# Mutating a nanobody against Amanita replication factor A protein 3

The target is replication factor A protein 3 from Amanita: MSTEPQHISPRVNSALFPKYQNKIVRLTCKVLAVHGDRATVLASDGGELHVQMSRDHNMGETPYVELIGTVLDPTTLKLLTCLDMKELDMTVVDQAINLMHDPRFAGRFWGAS

Starting nanobody, numbered sequentially rather than by an antibody scheme: QVQLVESGGGLVQAGGSLRLSCAASGFSVSEYPTAWYRQAPGKEREWVAAIFPVTGSTKYADSVKGRFTISRDNAKNTVYLQMNSLKPEDTAVYYCYVNDYGKYWGQGTQVTVSA

Co-folded model of the target and the binder:
């Protein structure tokens, strides 16, 4: 029987955005630019994404962040929360994300199946 | 007052090519991602391609990779979709799209690919 929490948002890369429209996701990324209430980031797969932010944000304090937000379309995330991260090997992060979304391995990471 | 005006649609035989244009106003294609969507009769509107403002990188739906190329001209504030090796299943109304704190669509341009 699975004990996996139902409220944890999945981690995604940029290639997965079309599958997650209107869903809340976690995006590990490198911040390329911040312009007022907008940002440009590179996801773990190297794909560019646009971030829309509301009034306040803490983006740009570190170059590597995890963003929690709503996928608005295949190019754009609406930011909910930005978490600062240490420098990361994005190749390893992307490999982990791809394993989490591979149907052959889904049960092994999220509980017995 | 975002406006998007598509042009360049028409009738073409399978294997042929068309180039669509999207003239934008009320925002800059150098500051926002711009995308093409399409809608065939009786089907939901589907994403086709996007171009990103900072790096100029591009992203494509699997169904069009290798056949379609999105590009832009910042001086004209215009986005293009070069469509090669067209198939009958590419028949649709093609829409230009931007999200500028709201979803904005053009009126669309019809592309019809005959067998």
């Amino acid at each position: 029987m699975s004990t996996e929490p139902q409220h944890i948002s999945p981690r995604v890369n940029s290639a997965l955005f079309p599958k997650y429209q209107n869903k809340i996701v976690r995006l590990t990324c490198k911040v390329l630019a911040v312009h007022g209430d907008r940002a440009t980031v590179l996801a773990s797969d190297g794909g560019e994404l646009h971030v829309q932010m509301s009034r306040d944000h803490n983006m740009g304090e570190t170059p590597y962040v995890e963003l929690i937000g709503t996928v608005l379309d295949p190019t754009t995330l609406k930011l909910l929360t930005c978490l600062d991260m240490k420098e990361l090997d994005m190749t390893v992060v992307d490999q982990a994300i791809n394993l989490m979304h591979d149907p052959r391995f889904a049960g092994r990471f999220w509980g017995a199946s | 007052q975002v406006q998007l005006v598509e042009s360049g649609g028409g009738l073409v035989q399978a294997g042929g090519s068309l180039r669509l244009s999207c003239a934008a106003s009320g925002f800059s294609v150098s500051e926002y991602p711009t995308a093409w969507y399409r809608q065939a009769p009786g089907k939901e509107r589907e994403w086709v391609a996007a171009i990103f403002p900072v790096t100029g990188s591009t992203k494509y739906a699997d169904s069009v990779k290798g056949r379609f190329t999105i590009s832009r001209d910042n001086a004209k504030n215009t986005v293009y979709l070069q469509m090669n090796s067209l198939k009958p299943e590419d028949t649709a109304v093609y829409y230009c799209y931007v999200n500028d704190y709201g979803k904005y669509w053009g009126q669309g341009t019809q592309v019809t690919v005959s067998a």

All structures and effects here come from computing and comparing models, not from measurement.

## P53F+V54A

What does P53F+V54A, in CDR2, do to the starting nanobody?

Prediction: It is expected to hurt badly. Binder Val54 originally rests against target Thr40, while Pro53 only grazes target Glu48. The mutant cannot be placed reliably, so the cause is uncertain: alanine may be too short to pack, or the loop may need different geometry at 53.

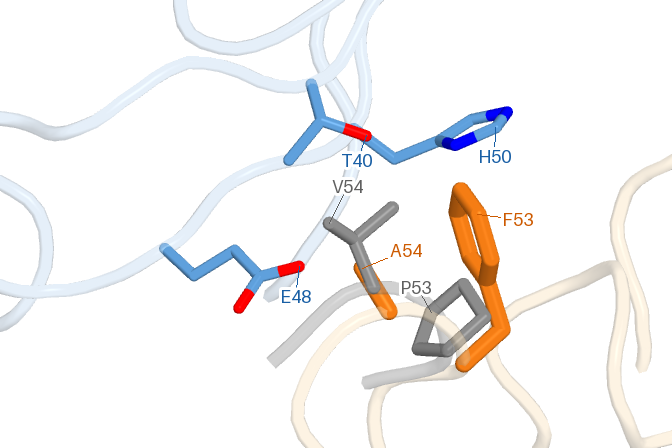
P53F+V54A beside target Thr40, Glu48 and His50, with old side chains gray, new ones orange and target residues blue. These views use one predicted model apiece and draw its polar contacts as dashes; the text goes by what most predictions agree on, which may be fewer bonds.

## F52Y+K59H

How does the starting design respond to F52Y+K59H in CDR2?

Prediction: This pair is computed to be strongly unfavorable, with no dependable binding geometry. Binder Phe52 normally lies against target Glu48, Leu49 and Thr75, and Lys59 hydrogen bonds to the target backbone at Ser14 and Pro74. An added hydroxyl may fit poorly, and histidine may lack lysine's reach.

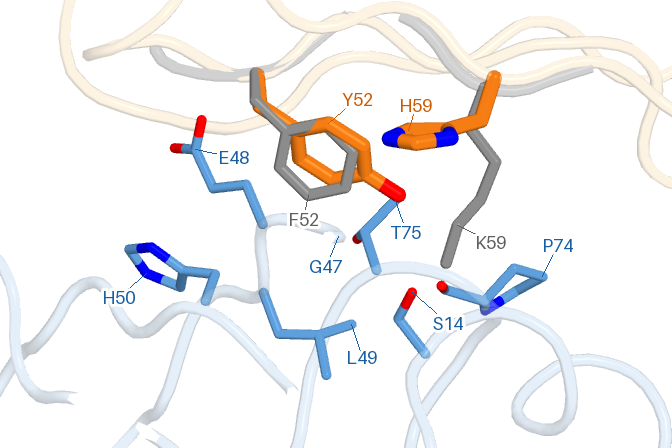
F52Y+K59H overlaid on the earlier pose, near target Ser14, Glu48, Leu49, Pro74 and Thr75.

## S57A+Y97H

What follows from S57A+Y97H, spanning CDR2 and CDR3?

Prediction: The mutations are expected to hurt. Alanine cannot keep binder Ser57's hydrogen bond to target Glu48. Binder Tyr97 both packs against and hydrogen bonds to target Asp73, which the shorter histidine hardly reaches. A new bond from binder Asn99 to Asp73 apparently does not compensate.

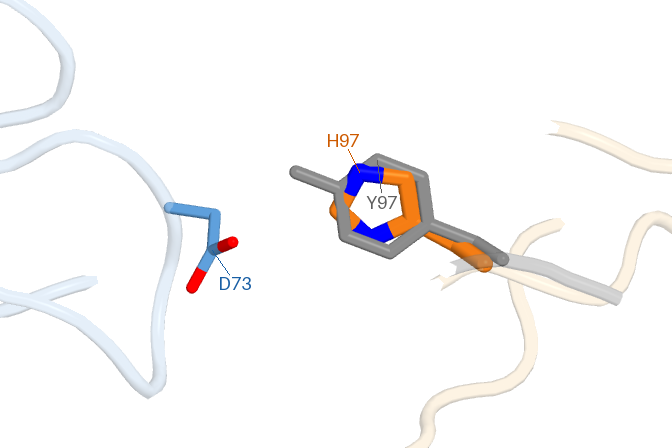
Y97H beside target Asp73.

## P33F+F52L

How does P33F+F52L, in CDR1 and CDR2, compare with the start?

Prediction: It is computed to be highly unfavorable, and no convincing complex emerges. Binder Pro33 sits against target His50 and Thr75, and Phe52 shares that threonine. A bulky ring at 33 could crowd this patch, while leucine at 52 offers less surface to it.

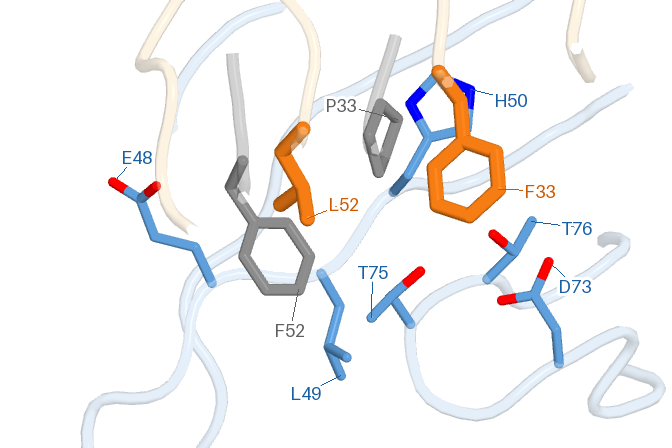
P33F+F52L among target Glu48, Leu49, His50 and Thr75.

## Y32F+Y97D

Does Y32F+Y97D, in CDR1 and CDR3, help or hurt?

Prediction: It is expected to hurt severely, leaving the binder's placement unresolved and the start still the current lead. Binder Tyr32 had leaned on target Arg38, and Tyr97 had bonded to target Asp73. Aspartate at 97 would face another negative charge, a plausible cause, though the hydroxyl lost at 32 may also matter.

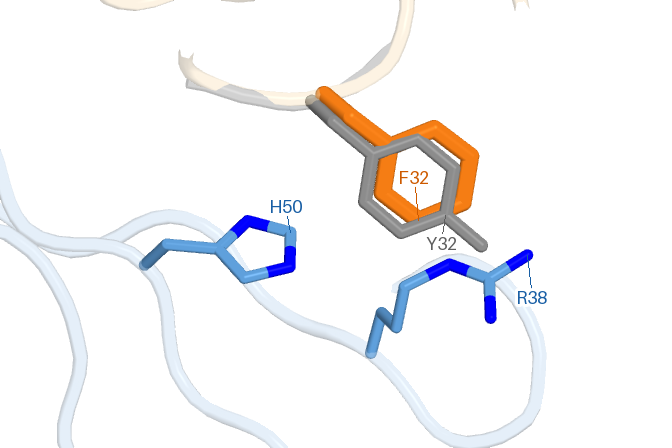
Y32F overlaid on the earlier pose, with target Arg38 and His50.

## P53H+T55R

What is the effect of P53H+T55R in CDR2?

Prediction: The pair is computed to be favorable and becomes the current lead. Where proline merely brushed target Glu48, binder His53 packs against target His50. Arg55 gives up threonine's packing and hydrogen bonds with Glu48 but reaches target Leu32, and binder Lys59 adds a bond to target Ser14. The broader packing may outweigh the lost bonds.

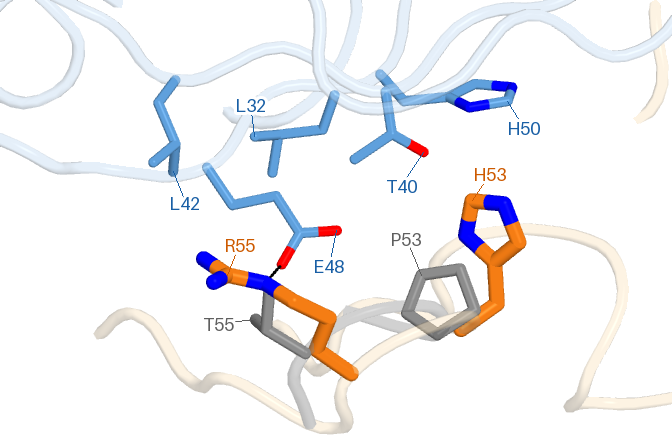
P53H+T55R with target Leu32, Glu48 and His50.

## Y32F+Y101S

With His53 and Arg55 in place, how does Y32F+Y101S fare in CDR1 and CDR3?

Prediction: The change is computed to be very unfavorable. Binder Phe32 still lies against target Arg38. Tyr101, however, had covered target Asp37, Arg38 and Gln52 and bonded to the Asp37 backbone, whereas serine offers only a hydrogen bond to Arg38. Binder Glu31 also loses its backbone bond to Arg38. The missing ring at 101 seems the likelier cause.

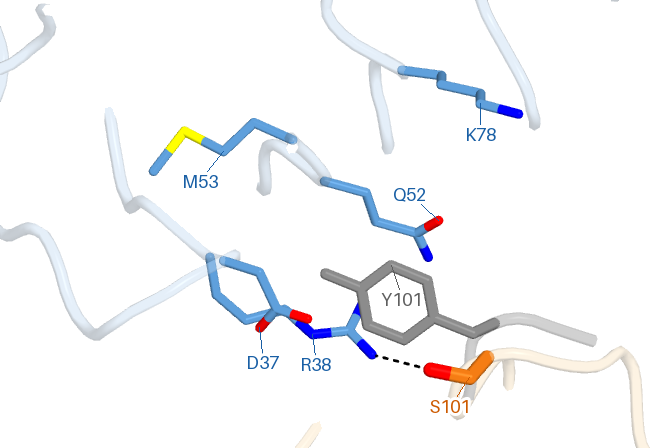
Y101S near target Asp37, Arg38 and Gln52.

## F52M+Y101S

What happens with F52M+Y101S, in CDR2 and CDR3?

Prediction: These mutations are expected to hurt greatly. Binder Met52 keeps phenylalanine's packing partners, but Ser101 scarcely meets target Asp37. Binder Glu31 loses its bond to target Arg38, and Lys59 trades target Ser14 for the Glu48 backbone. Both serine mutants do poorly, suggesting that position 101 needs bulk, although neither isolates it.

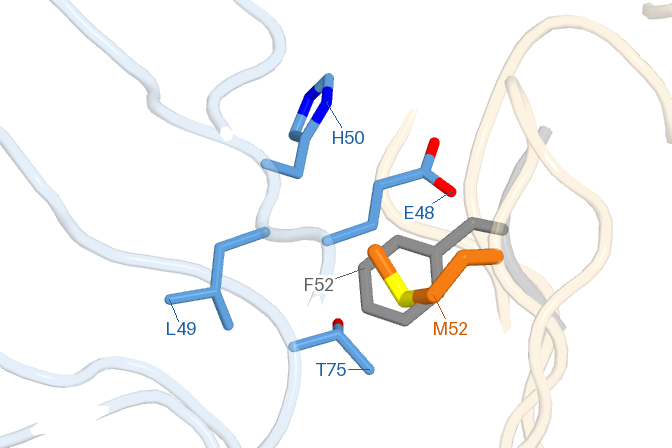
F52M against target Glu48, Leu49, His50 and Thr75.

## S57L+Y97G

How does the current lead take S57L+Y97G, in CDR2 and CDR3?

Prediction: The result is computed to be sharply unfavorable, without a trustworthy model of the complex. Neither new side chain can make the old hydrogen bonds, from binder Ser57 to target Glu48 and from Tyr97 to target Asp73. Both acids probably benefit from a hydroxyl partner, and glycine removes the ring's packing too.

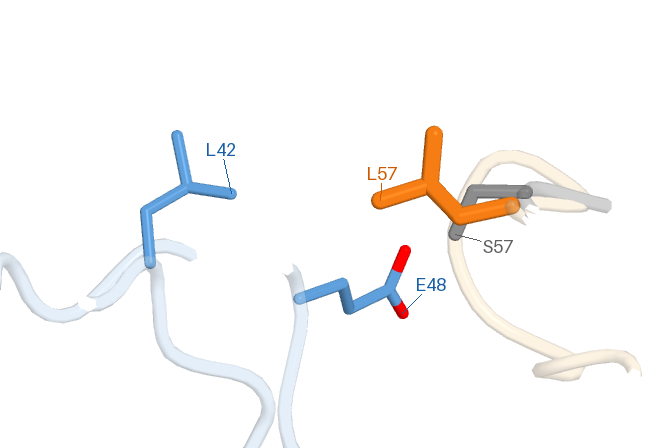
S57L overlaid on the earlier pose, beside target Leu42 and Glu48.

## P33N+Y101M

What comes of P33N+Y101M, in CDR1 and CDR3?

Prediction: It is expected to hurt considerably, and the binder finds no reliable position. Asparagine puts a polar group where binder Pro33 met target His50 and Thr75. Flexible methionine may be a poor substitute for the flat ring across target Asp37, Arg38 and Gln52.

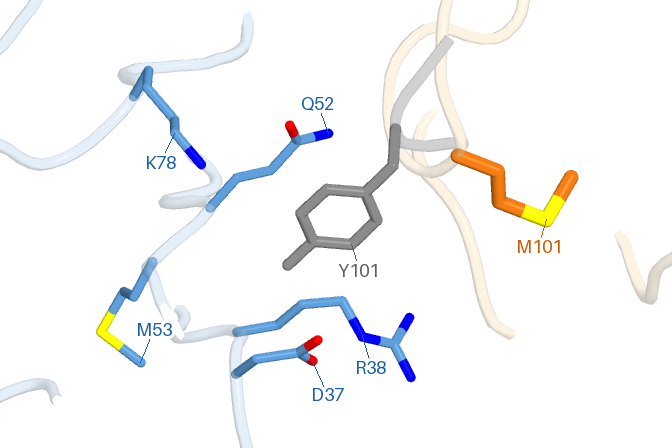
Y101M overlaid on the earlier pose, near target Asp37, Arg38 and Gln52.

## V54Y+Y101F

Which way does V54Y+Y101F, in CDR2 and CDR3, move the design?

Prediction: The pair is expected to help, and both mutations join the current lead. Binder Val54 had only skimmed target Thr40 and Glu48, while tyrosine spreads over Leu32, Ala33 and Thr40. Binder Phe101 loses the bond to the target Asp37 backbone but keeps the ring's packing, and Asn99 gains a bond to target Asp73. Fuller coverage of the largely nonpolar Leu32 patch is a plausible explanation.

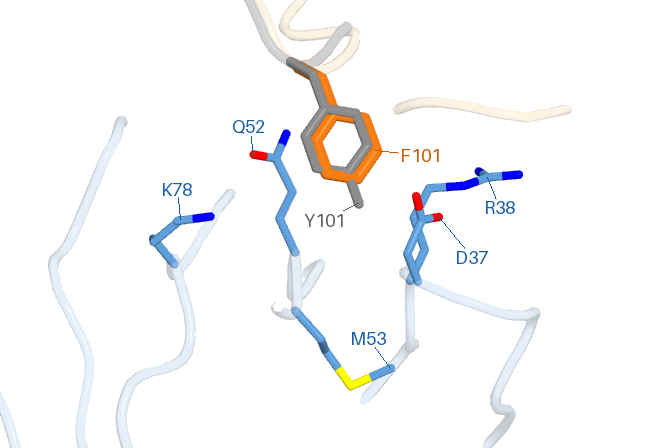
Y101F beside target Asp37, Arg38 and Gln52.

## Y54I+Y97V

What does Y54I+Y97V do in CDR2 and CDR3?

Prediction: It is computed to be strongly unfavorable, yielding no credible arrangement. Shorter branched side chains replace binder Tyr54, which covered target Leu32, Ala33 and Thr40, and Tyr97, which engaged target Asp73. They may not span the same gaps, and valine's side chain cannot hydrogen bond.

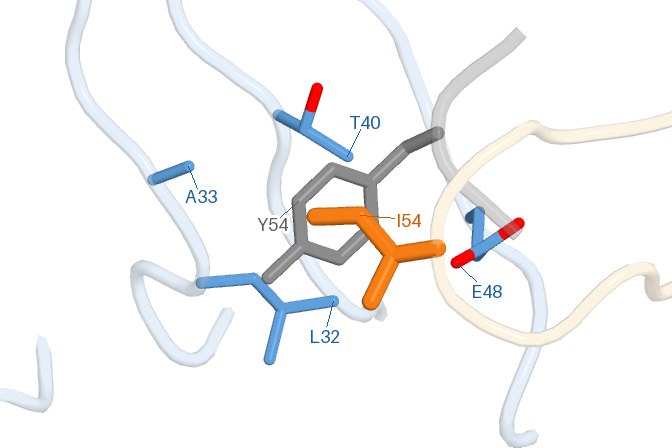
Y54I with target Leu32, Ala33, Thr40 and Glu48.

## F52L+N99D

How does F52L+N99D, in CDR2 and CDR3, compare with the current lead?

Prediction: This combination is expected to hurt a great deal. Binder Leu52 retains phenylalanine's partners. Asp99 still bonds to target Gln52, but now sets a negative charge near target Asp73, to which asparagine had bonded. Repulsion may explain why other bonds vanish too: binder Tyr97 to Asp73, and Lys59 and Lys103 to the target backbone at Pro74 and Leu72.

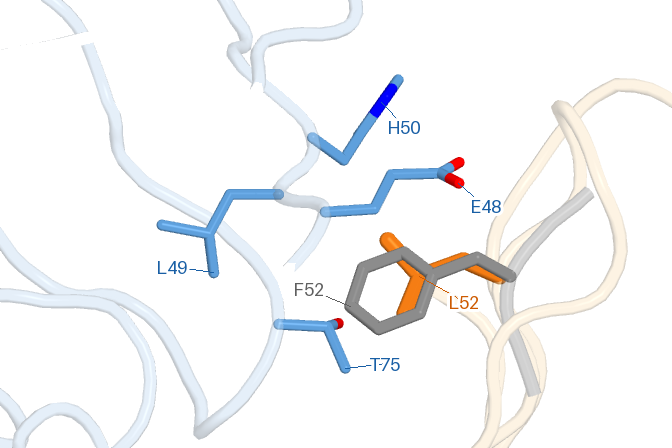
F52L against target Glu48, Leu49, His50 and Thr75.

## R55L+K103V

What is the outcome of R55L+K103V, in CDR2 and CDR3?

Prediction: The mutant is computed to be favorable and takes over as the current lead. Binder Arg55's salt bridge to target Glu48 gives way to leucine packing against target Leu32 and Glu48, plus a backbone hydrogen bond to Glu48. Binder Ser57 also settles against that glutamate. Val103 loses lysine's bond to the target Leu72 backbone, and Asn99 its bond to target Asp73, so the benefit more likely arises around position 55.

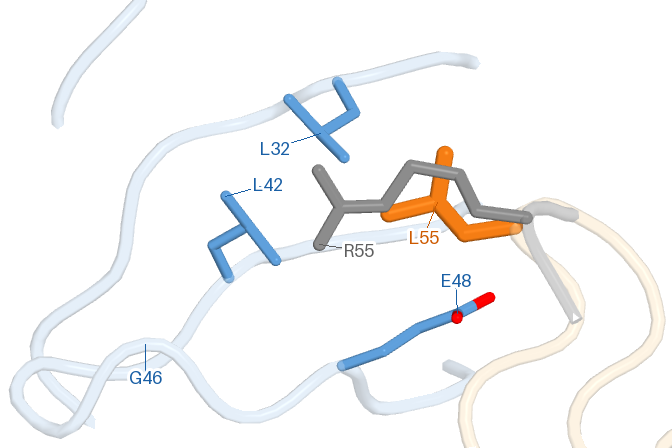
R55L among target Leu32, Leu42 and Glu48.

## Y97F+F101Y

Does Y97F+F101Y, which moves a hydroxyl within CDR3, help or hurt?

Prediction: The swap is expected to hurt. Binder Phe97 still touches target Asp73 but cannot hydrogen bond to it, and Asn99 loses a bond to target Gln52. Tyr101 adds bonds to the target backbone at Asp37 and Met53, yet the hydroxyl appears to be worth more at 97.

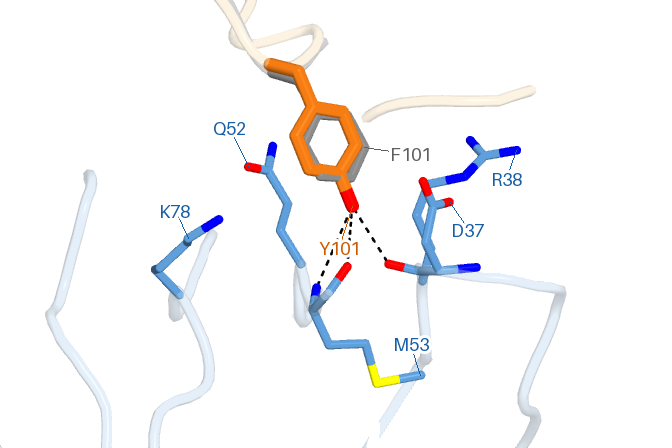
F101Y near target Asp37, Arg38, Gln52 and Met53.

## H53R+F101Y

How does H53R+F101Y, in CDR2 and CDR3, turn out?

Prediction: It is computed to be highly unfavorable. Binder His53 had packed against target His50, whereas arginine brings a positive charge close to target Arg38. Binder Ser57 loses its packing on target Glu48, and Lys59 a bond to target Ser14. Tyr101 bonds to target Asp37 but no longer covers Arg38. Charge repulsion is the likeliest culprit.

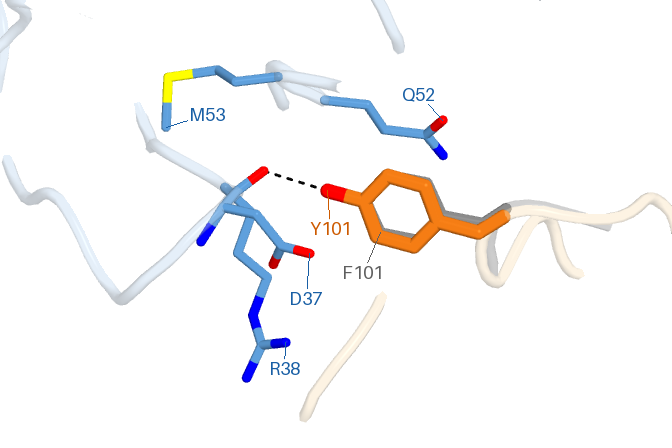
F101Y with target Asp37, Arg38, Gln52 and Met53.

## Y54L+F101H

What results from Y54L+F101H, in CDR2 and CDR3?

Prediction: Together they are expected to hurt. Binder Leu54 keeps target Leu32 and Thr40 but misses Ala33, and His101 keeps target Asp37 and Gln52 but misses Arg38. New hydrogen bonds, from the Leu54 backbone to target Glu48 and from His101 to Asp37, seem not to repay the reduced packing.

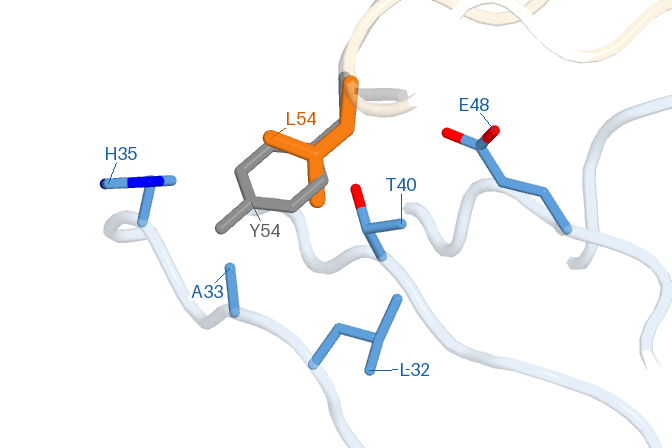
Y54L beside target Leu32, Ala33, Thr40 and Glu48.

## P33E+F101Y

What effect does P33E+F101Y have in CDR1 and CDR3?

Prediction: The pair is computed to be very unfavorable, with no well-defined complex. Binder Phe101 had covered target Asp37, Arg38 and Gln52, as tyrosine did in an earlier lead. Suspicion therefore falls on Glu33, which puts a flexible, charged side chain where compact proline met target His50 and Thr75.

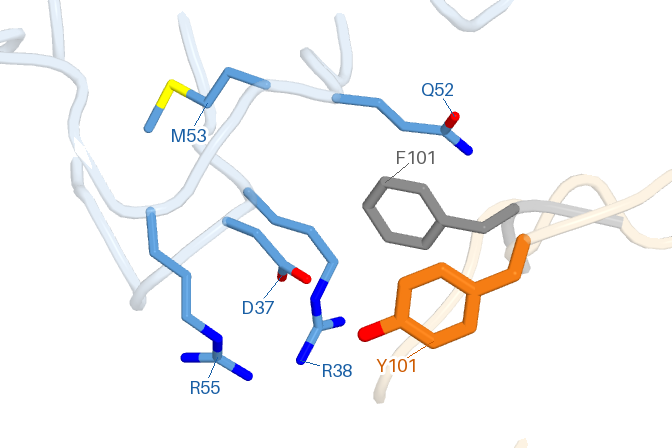
F101Y overlaid on the earlier pose, near target Asp37, Arg38 and Gln52.

## What this target wants from a binder

The best design carries P53H+V54Y+T55L+Y101F+K103V. It is computed to be far more favorable than the start, with a confidently modelled interface.

Its sequence: QVQLVESGGGLVQAGGSLRLSCAASGFSVSEYPTAWYRQAPGKEREWVAAIFHYLGSTKYADSVKGRFTISRDNAKNTVYLQMNSLKPEDTAVYYCYVNDFGVYWGQGTQVTVSA

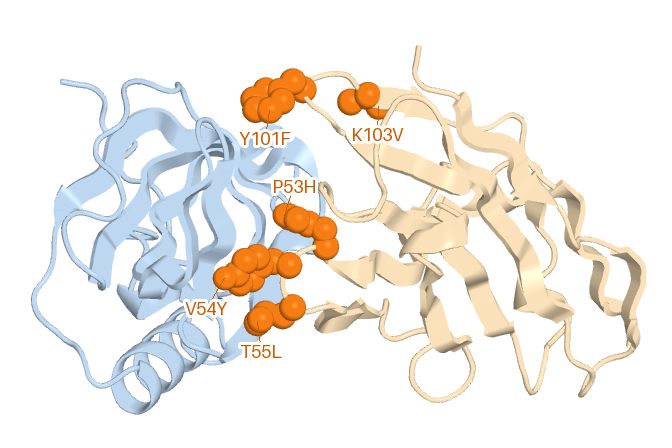
The whole complex, with the target pale blue, the binder pale orange and the side chains of P53H+V54Y+T55L+Y101F+K103V as orange spheres.

Because mutations came in pairs, preferences at single positions are inferences. The predictions favor broad packing from the binder's CDR2: Phe52 on target Glu48, Leu49 and Thr75, His53 on target His50, and a large ring at 54 with leucine at 55 around target Leu32. They also favor compact Pro33 against target His50 and Thr75, and a phenyl ring at 101 across target Asp37, Arg38 and Gln52, where a hydroxyl seems dispensable.

The preferred polar contacts run from binder Tyr97 to target Asp73, Ser57 to target Glu48, neutral Asn99 to target Gln52, and long Lys59 to target Ser14 and Pro74. The predictions weigh against shrinking the rings at 54, 97 and 101, replacing Pro33, and placing an acid near target Asp73 or an arginine near target Arg38.